Mutating a helical minibinder against a Rugamonas immunity protein

The target is a self-protective colicin-like immunity protein from Rugamonas, or possibly one domain of it. Nothing here has been assayed: all structures and effects on binding are a model's predictions.

Target sequence: MIDAYAIFSKLLASYLNHELSLPDFQRIFIARFKAESLALDEPLFLLLDELFAVLDSYTDDMELLASDPSYYLDEPGVERKAAEIAARMGEWHARSQLASANFR

Starting design: MSAEELEELYEELVERFEAGELPAPLIRETAEDLLEKFAEDEEPEARRFLRDLRAVRRMAEAGDPDAARDFLRAMRRFYLLRRRREEAEAQ

Structure prediction before any mutation:
Amino acid sequence: MIDAYAIFSKLLASYLNHELSLPDFQRIFIARFKAESLALDEPLFLLLDELFAVLDSYTDDMELLASDPSYYLDEPGVERKAAEIAARMGEWHARSQLASANFR
Amino acid sequence: MSAEELEELYEELVERFEAGELPAPLIRETAEDLLEKFAEDEEPEARRFLRDLRAVRRMAEAGDPDAARDFLRAMRRFYLLRRRREEAEAQ
């Protein structure tokens, strides 16, 4: 089976390193997440679901951004949230690897 | 309904989905039952779940082939968030 963490972590890294545009990142992420969401580990599912909501809040419409700044995100806002989620994914993954290494 | 009961229902629905036995009428009927059961629940995860269920019901009525997957995803999100709440409250 394909390692879901590795796939999504790499996708996020490509976006955060500016190797993918936001529209391409959004398109690829949504398609992959919907295809794999039922098989994901529970903590990873919830983290990626947060990212899904972040992407859903994105708009380039200045009137929408001004109308509800607590809800709508511009591209810098999406990038910040994506970086936060990527960091939390890494922390979760590291804890999972450590727990596995301590097993007897 | 507890998180454990929601999880049991979710797992049953997944088994039906994998067997090709989760058709639109069943999705609609189950979504309608859950909408009624959680109508008065004011917790944020329940409010989100109700929005998801209304969208899934519309998809099922329209014959959208993604209705089942979206339904299962909504169920999974809700029971996981509810379980986290129950665990936090039990501490």

The starting design, a 91-residue minibinder, lays its fourth helix against the target. Along that helix, Leu72 meets target Leu38, Arg73 lies beside target Lys34, and Arg76 hydrogen-bonds to the target's backbone. Arg77, Leu80, Leu81 and Arg84 cover the area around target Phe45 and Leu46. Salt bridges link binder Arg48 and Arg77 to target Asp49, and binder Arg83 to target Glu42. From the binder's first helix, Tyr10 rests on target Leu38 and Glu7 sits near target Glu42. This design is the first running best.

Design 1. R69L and R76L put two leucines into the fourth helix. Arg69 grazes target Lys34, Ala35 and Leu38, while Arg76 hydrogen-bonds to the backbone of target Ser37 and Leu40 and leans on Phe45. The modeled complex suggests that the pair greatly loosens binding, and it is dropped. No reliable placement emerges. Leucine cannot supply the side-chain hydrogen bonds of Arg76, a plausible cause, though either mutation could contribute.

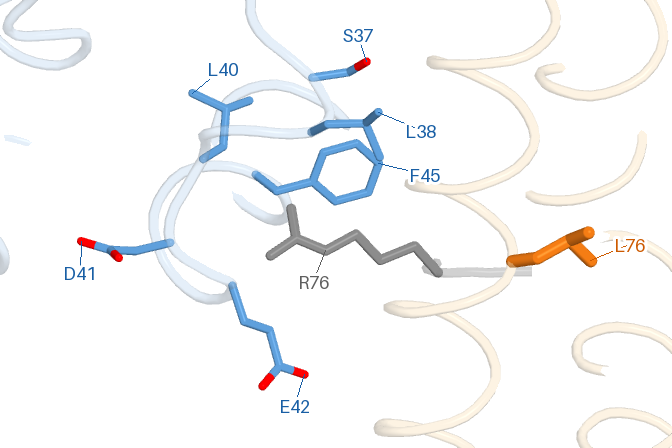
R76L near target Ser37, Leu38, Leu40 and Phe45, with the old side chain in gray, the new one in orange and target residues in blue. The close-ups each come from a single predicted structure, whose polar contacts are dashed; a bond that most other predictions lack is treated as absent in the text.

Design 2. R76Y swaps the same backbone-bonding arginine for an aromatic residue, and L81V shortens a leucine that rests on target Leu46. When both are introduced, the predicted complex is far weaker, so neither is kept. The binder's position becomes uncertain. A rigid ring may fit poorly against the target backbone, and valine may fall short of Leu46, but the two effects cannot be separated.

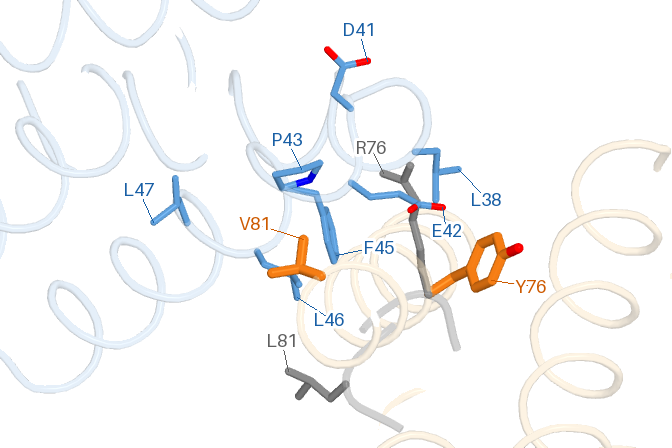
R76Y and L81V, laid onto the earlier design's pose, near target Leu38, Glu42, Phe45 and Leu46.

Design 3. R76K keeps the positive charge at the position that bonds to target Ser37 and Leu40. Predicted binding goes up, and this design becomes the running best. Lys76 retains those hydrogen bonds and the contact with target Phe45, and also bonds to the backbone of target Leu38. Its compact ammonium group probably sits among the backbone carbonyl oxygens more neatly than arginine's broad, flat tip.

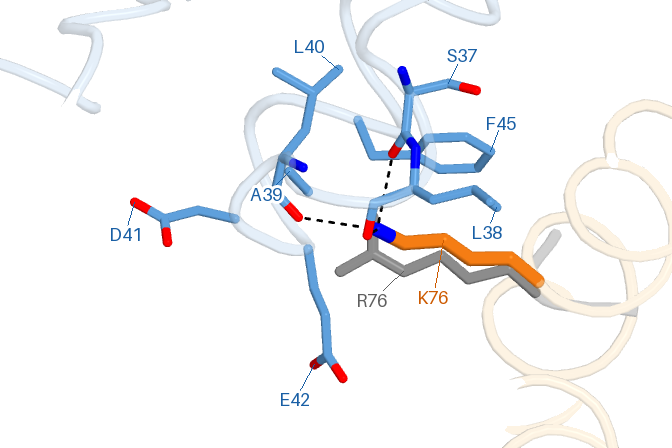
R76K with target Ser37, Leu38, Leu40 and Phe45.

Design 4. R77A trims an arginine that lies against target Phe45 and Asp49 and forms a salt bridge with the latter. This variant is predicted to bind far less tightly than the running best and is set aside. The model cannot settle on a complex. Alanine has neither the reach nor the charge of arginine, so the packing and the salt bridge presumably go together.

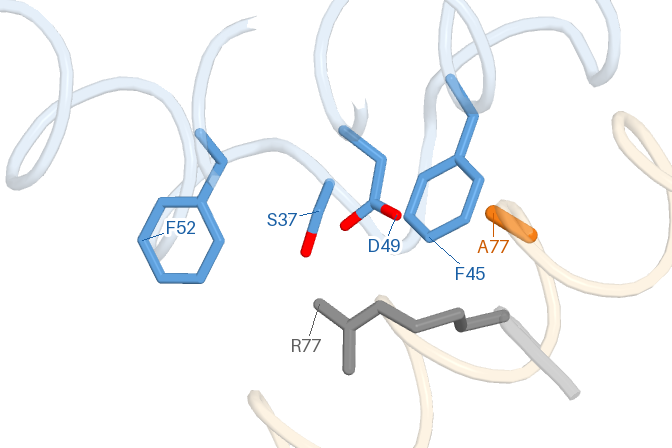
R77A, laid onto the earlier design's pose, near target Phe45, Asp49 and Phe52.

Design 5. L26E places a charge in the second helix, where Leu26 makes no lasting contact with the target. The modeling suggests that it loosens binding severely, and Leu26 stays. No dependable binding arrangement is found, and interface contacts do not explain why. One possibility is that the leucine helps hold the binder's own helices together.

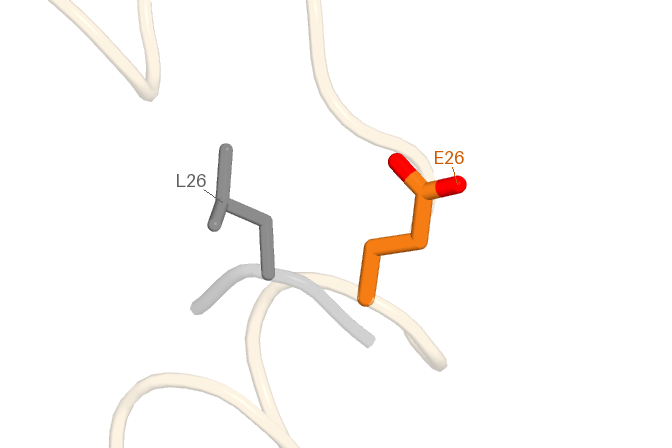
L26E, laid onto the earlier design's pose, with no target residue close enough to draw.

Design 6. K76Y replaces the lysine bonded to the backbone of target Ser37, Leu38 and Leu40, and L81A cuts back the leucine on target Leu46. With these introduced, the computed complex is much weaker, and both are discarded. Its geometry is again uncertain. As in design 2, tyrosine at 76 comes with a smaller residue at 81, so lost hydrogen bonds, lost nonpolar contact or both could be responsible.

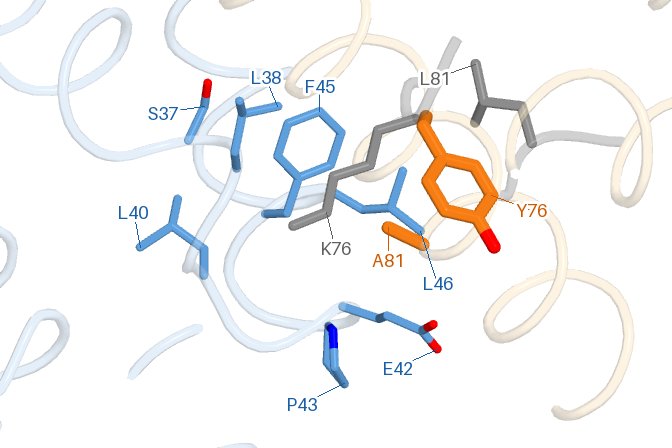
K76Y and L81A, laid onto the earlier design's pose, near target Ser37, Leu40, Phe45 and Leu46.

Design 7. V14K in the first helix and D66E in the fourth alter residues that do not consistently reach the target. Predicted binding rises, and both mutations enter the running best. Lys14 brushes target Leu38, Glu66 stays clear of the target, and binder Arg73 gains a hydrogen bond to the backbone of target Lys34. The longer reach of lysine may help, but neither mutation is tested alone.

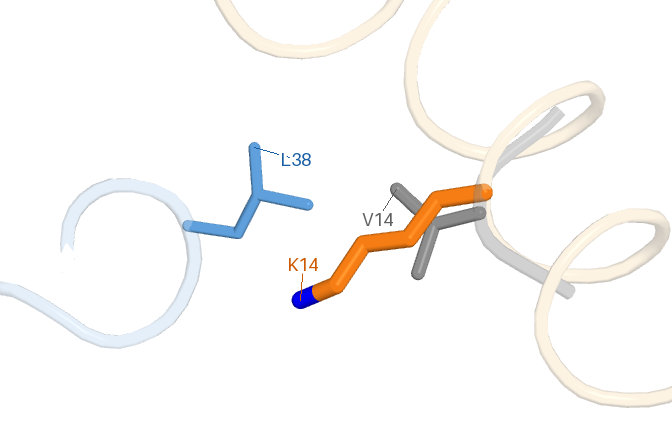
V14K beside target Leu38.

Design 8. R77N puts a shorter, neutral side chain in place of the arginine that covers target Phe45 and pairs with Asp49. The variant is expected to bind less tightly than the running best, so Arg77 remains. Asn77 still touches both residues but cannot form the salt bridge. Binder Arg73 gives up its bond to target Lys34 and engages Asp49 and Phe52, while binder Arg51 meets target Tyr71. These adjustments apparently fail to replace a positive charge at 77.

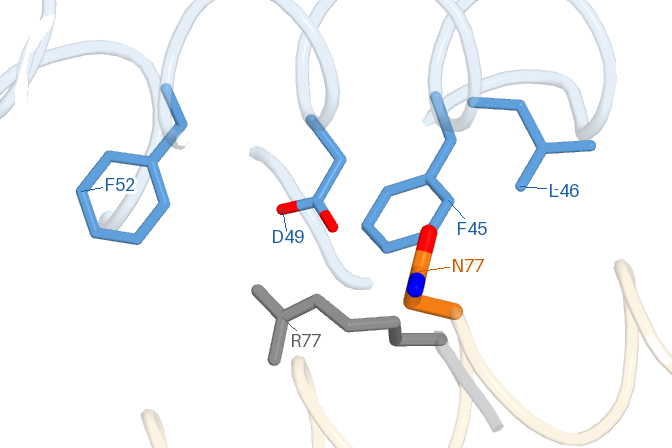
R77N with target Phe45, Leu46, Asp49 and Phe52.

Design 9. E15A removes a charge from the first helix, at a residue with no regular target contact. The modeled complex suggests essentially no change in binding, and the running best stands. Ala15 does not engage the target either. Alanine suits a helix, and there seems to be no interface interaction to lose here.

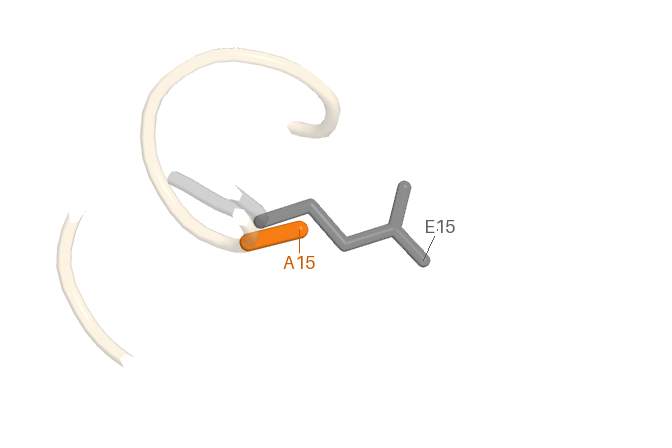
E15A, with no target residue near enough to be shown.

Design 10. I27V takes a methyl group from a second-helix residue that lies away from the interface. When it is introduced, the predicted complex is about as tight as before, and the mutation is not carried forward. Val27 also stays off the target. Unlike the neighboring L26E, this swap preserves nonpolar character, which may be why it is tolerated.

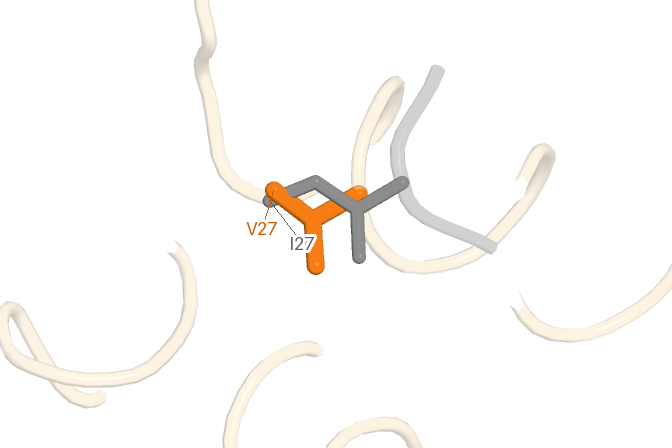
I27V, with no target residue within drawing range.

Design 11. L72T makes the residue resting on target Leu38 smaller and more polar, while K76R returns arginine to the site that bonds with the target backbone. Predicted binding goes down, and the pair is rejected. Thr72 still meets target Leu38, now joined by binder Phe17 and Arg76. However, the hydrogen bond from position 76 to Leu38 disappears, as does the one from binder Arg73 to target Lys34. The result fits the preference for lysine in design 3, although threonine may share the blame.

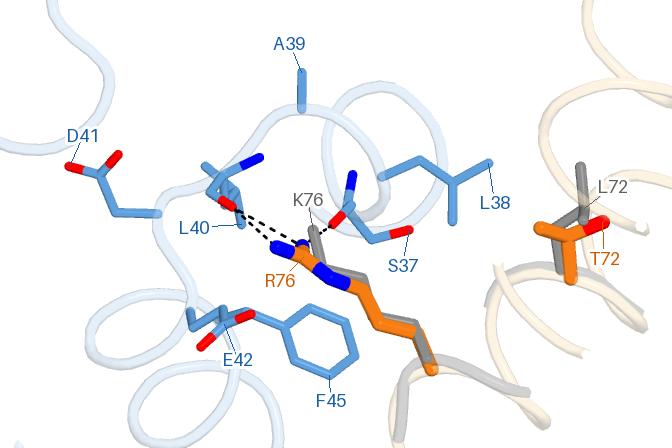
K76R and L72T with target Ser37, Leu38, Leu40 and Phe45.

Design 12. R48Y replaces the third-helix arginine that forms a salt bridge with target Asp49. This variant is computed to bind less tightly than the running best and is not kept. Tyr48 only skims target Ala53. Binder Arg84 picks up contact with target Leu46, while binder Arg73 loses its bond to target Lys34. The missing salt bridge is the likeliest cause, suggesting that Asp49 benefits from a positive partner besides Arg77.

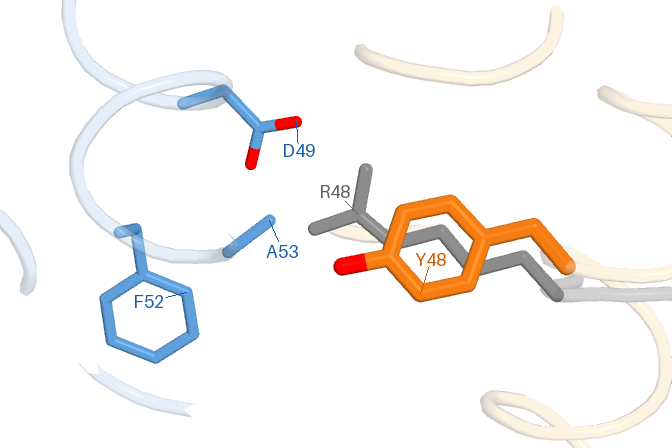
R48Y near target Asp49, Phe52 and Ala53.

Design 13. K76E reverses the charge of the lysine that bonds to target Ser37, Leu38 and Leu40. The model suggests that this loosens binding drastically, and Lys76 is retained. The binder has no trustworthy placement. Here position 76 is the only change, and a carboxylate, which donates no hydrogen bonds, would be expected to repel the carbonyl oxygens that lysine satisfies.

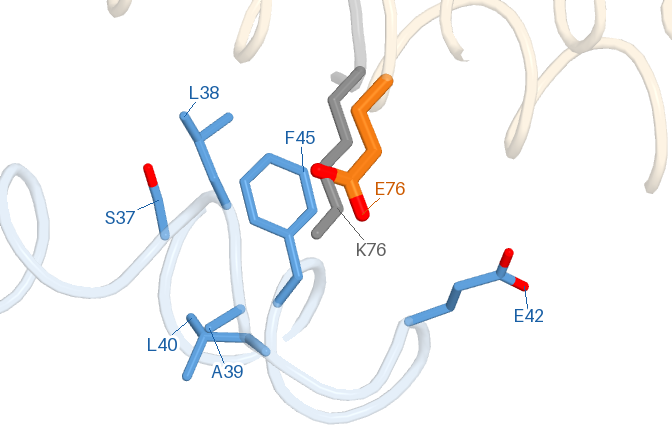
K76E with target Ser37, Leu38, Leu40 and Phe45.

Design 14. R73I changes an arginine that lies across target Phe33, Lys34, Ser37 and Phe45, bonding to the backbone of Lys34 while sitting near its positive charge. With isoleucine introduced, the predicted complex is tighter, making this the running best. Ile73 touches only Lys34 and Ser37, but binder Asp70 now forms a salt bridge with Lys34, and binder Phe17 settles on target Leu38. Removing the repulsion probably frees Lys34 to pair with Asp70, which would outweigh the contacts given up.

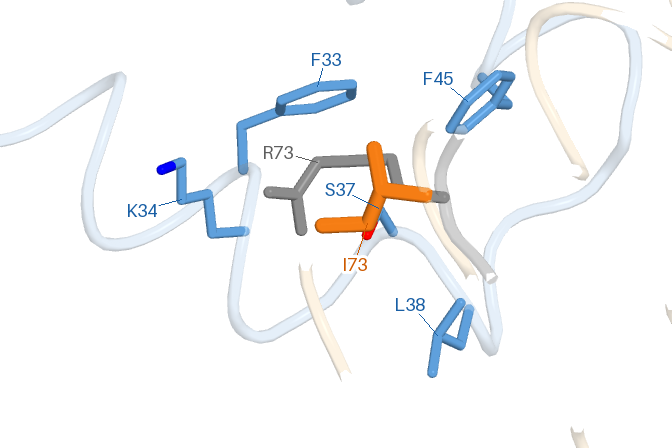
R73I with target Phe33, Lys34, Ser37 and Phe45.

Design 15. R77E reverses the charge of the arginine that rests on target Phe45 and pairs with Asp49. Predicted binding falls steeply, so the mutation is dropped. Glu77 still lies against both residues, but now brings a negative charge close to Asp49. Taken with alanine and asparagine, this suggests that position 77 needs a positive charge as well as the length to make contact.

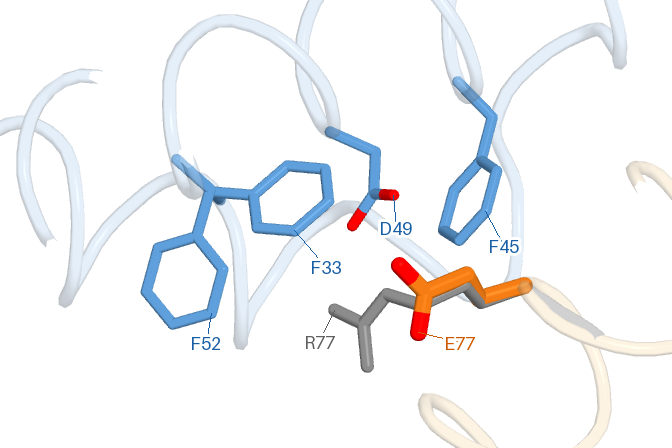
R77E with target Phe45, Asp49 and Phe52.

Design 16. E7F removes a first-helix negative charge that sits near target Glu42. The variant is predicted to bind about as tightly as the running best, which keeps Glu7. Phe7 finds no stable contact with the target. The repulsion it removes may have been weak, as is common between flexible side chains exposed to water.

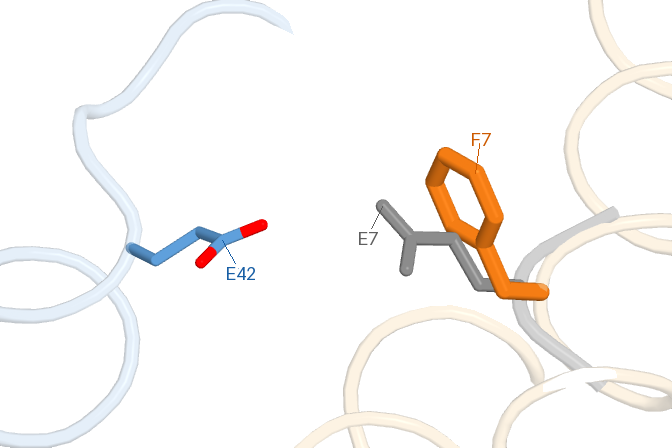
E7F near target Glu42.

Design 17. K76E again replaces the lysine held against the backbone of target Ser37, Leu38 and Leu40, this time with Ile73 present. The modeled complex suggests far looser binding, and the running best is unchanged. The binder adopts a different pose, in which Glu76 forms a salt bridge with target Lys34. That pairing appears to be a poor substitute for the original backbone hydrogen bonds.

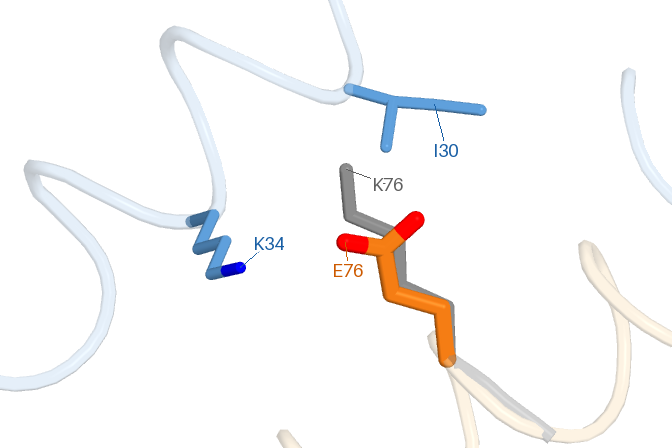
K76E near target Ile30 and Lys34, with the old binder laid onto the new pose.

Design 18. R69N shortens an arginine that lightly touches target Lys34, Ala35 and Leu38, and Y79F removes the hydroxyl that hydrogen-bonds to target Glu42. When both are introduced, the predicted complex is little different, and neither is adopted. Asn69 bonds to the backbone of Lys34, while Phe79 merely grazes Glu42. The gain and loss may cancel, or both may be minor.

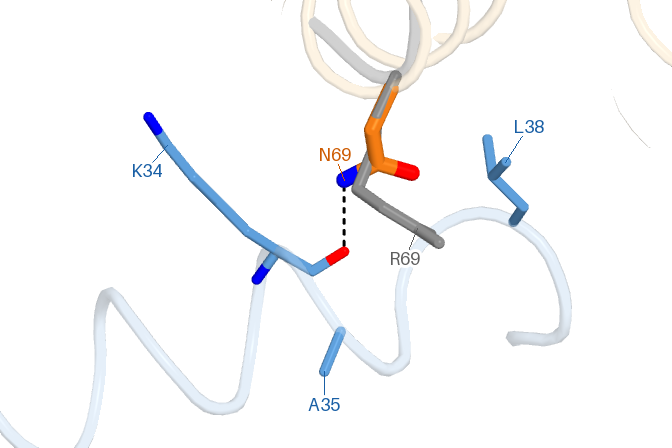
R69N with target Lys34, Ala35 and Leu38.

Design 19. E43P alters a binder loop residue that stays off the target, and I73R replaces the isoleucine lying on target Lys34 and Ser37. Predicted binding goes down, and both are rejected. Pro43 remains out of contact. Arg73 regains target Phe33 and Phe45 but again crowds the charge of Lys34, and both the Asp70 salt bridge and the contact of binder Phe17 with target Leu38 vanish. This mirrors design 14 and points to the arginine, though an effect of the proline cannot be excluded.

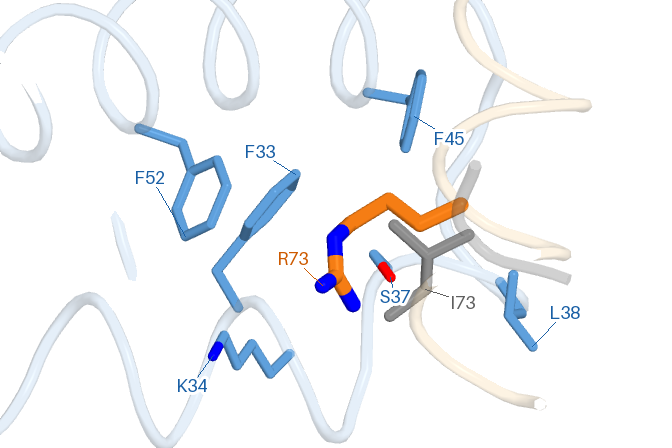
I73R with target Phe33, Lys34, Ser37 and Phe45.

The best design overall is design 14, which carries V14K, D66E, R73I and R76K. It is predicted to bind far better than the starting design, with a confidently modeled interface.

Final design: MSAEELEELYEELKERFEAGELPAPLIRETAEDLLEKFAEDEEPEARRFLRDLRAVRRMAEAGDPEAARDFLIAMKRFYLLRRRREEAEAQ

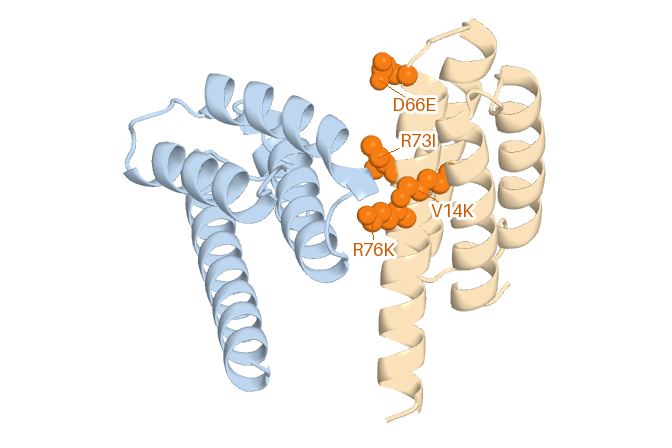
The whole final complex, with the target in pale blue, the binder in pale orange and the side chains that differ from the start as orange spheres.

For this target, the predictions favor a fourth helix anchored at binder positions 76 and 77. Position 76 needs a positive hydrogen-bond donor for the backbone of target Ser37, Leu38 and Leu40, and lysine does better than arginine. Position 77 favors arginine, long enough to cover target Phe45 and charged to pair with Asp49, supported by another arginine at 48. Beside target Lys34, the preference is for an uncharged residue such as isoleucine at 73, with Asp70 supplying the opposite charge.

Around these anchors, the final model surrounds target Leu38 with binder Tyr10, Phe17 and Leu72, while binder Lys14 bonds to its backbone. Binder Leu80 and Leu81 cover target Leu46, and binder Tyr79 and Arg83 engage target Glu42. None of these is tested by a lone mutation, so their individual worth is less certain.

The predictions argue against acidic residues at 76 or 77, a short neutral residue at 77, loss of the charge at 48, and arginine at 73. They also favor keeping Leu26 over a charged replacement, even though it lies off the interface. The changes tried at 7, 15 and 27 make little predicted difference. Overall, matching the target's charges and backbone oxygens appears to matter more than touching more of its surface.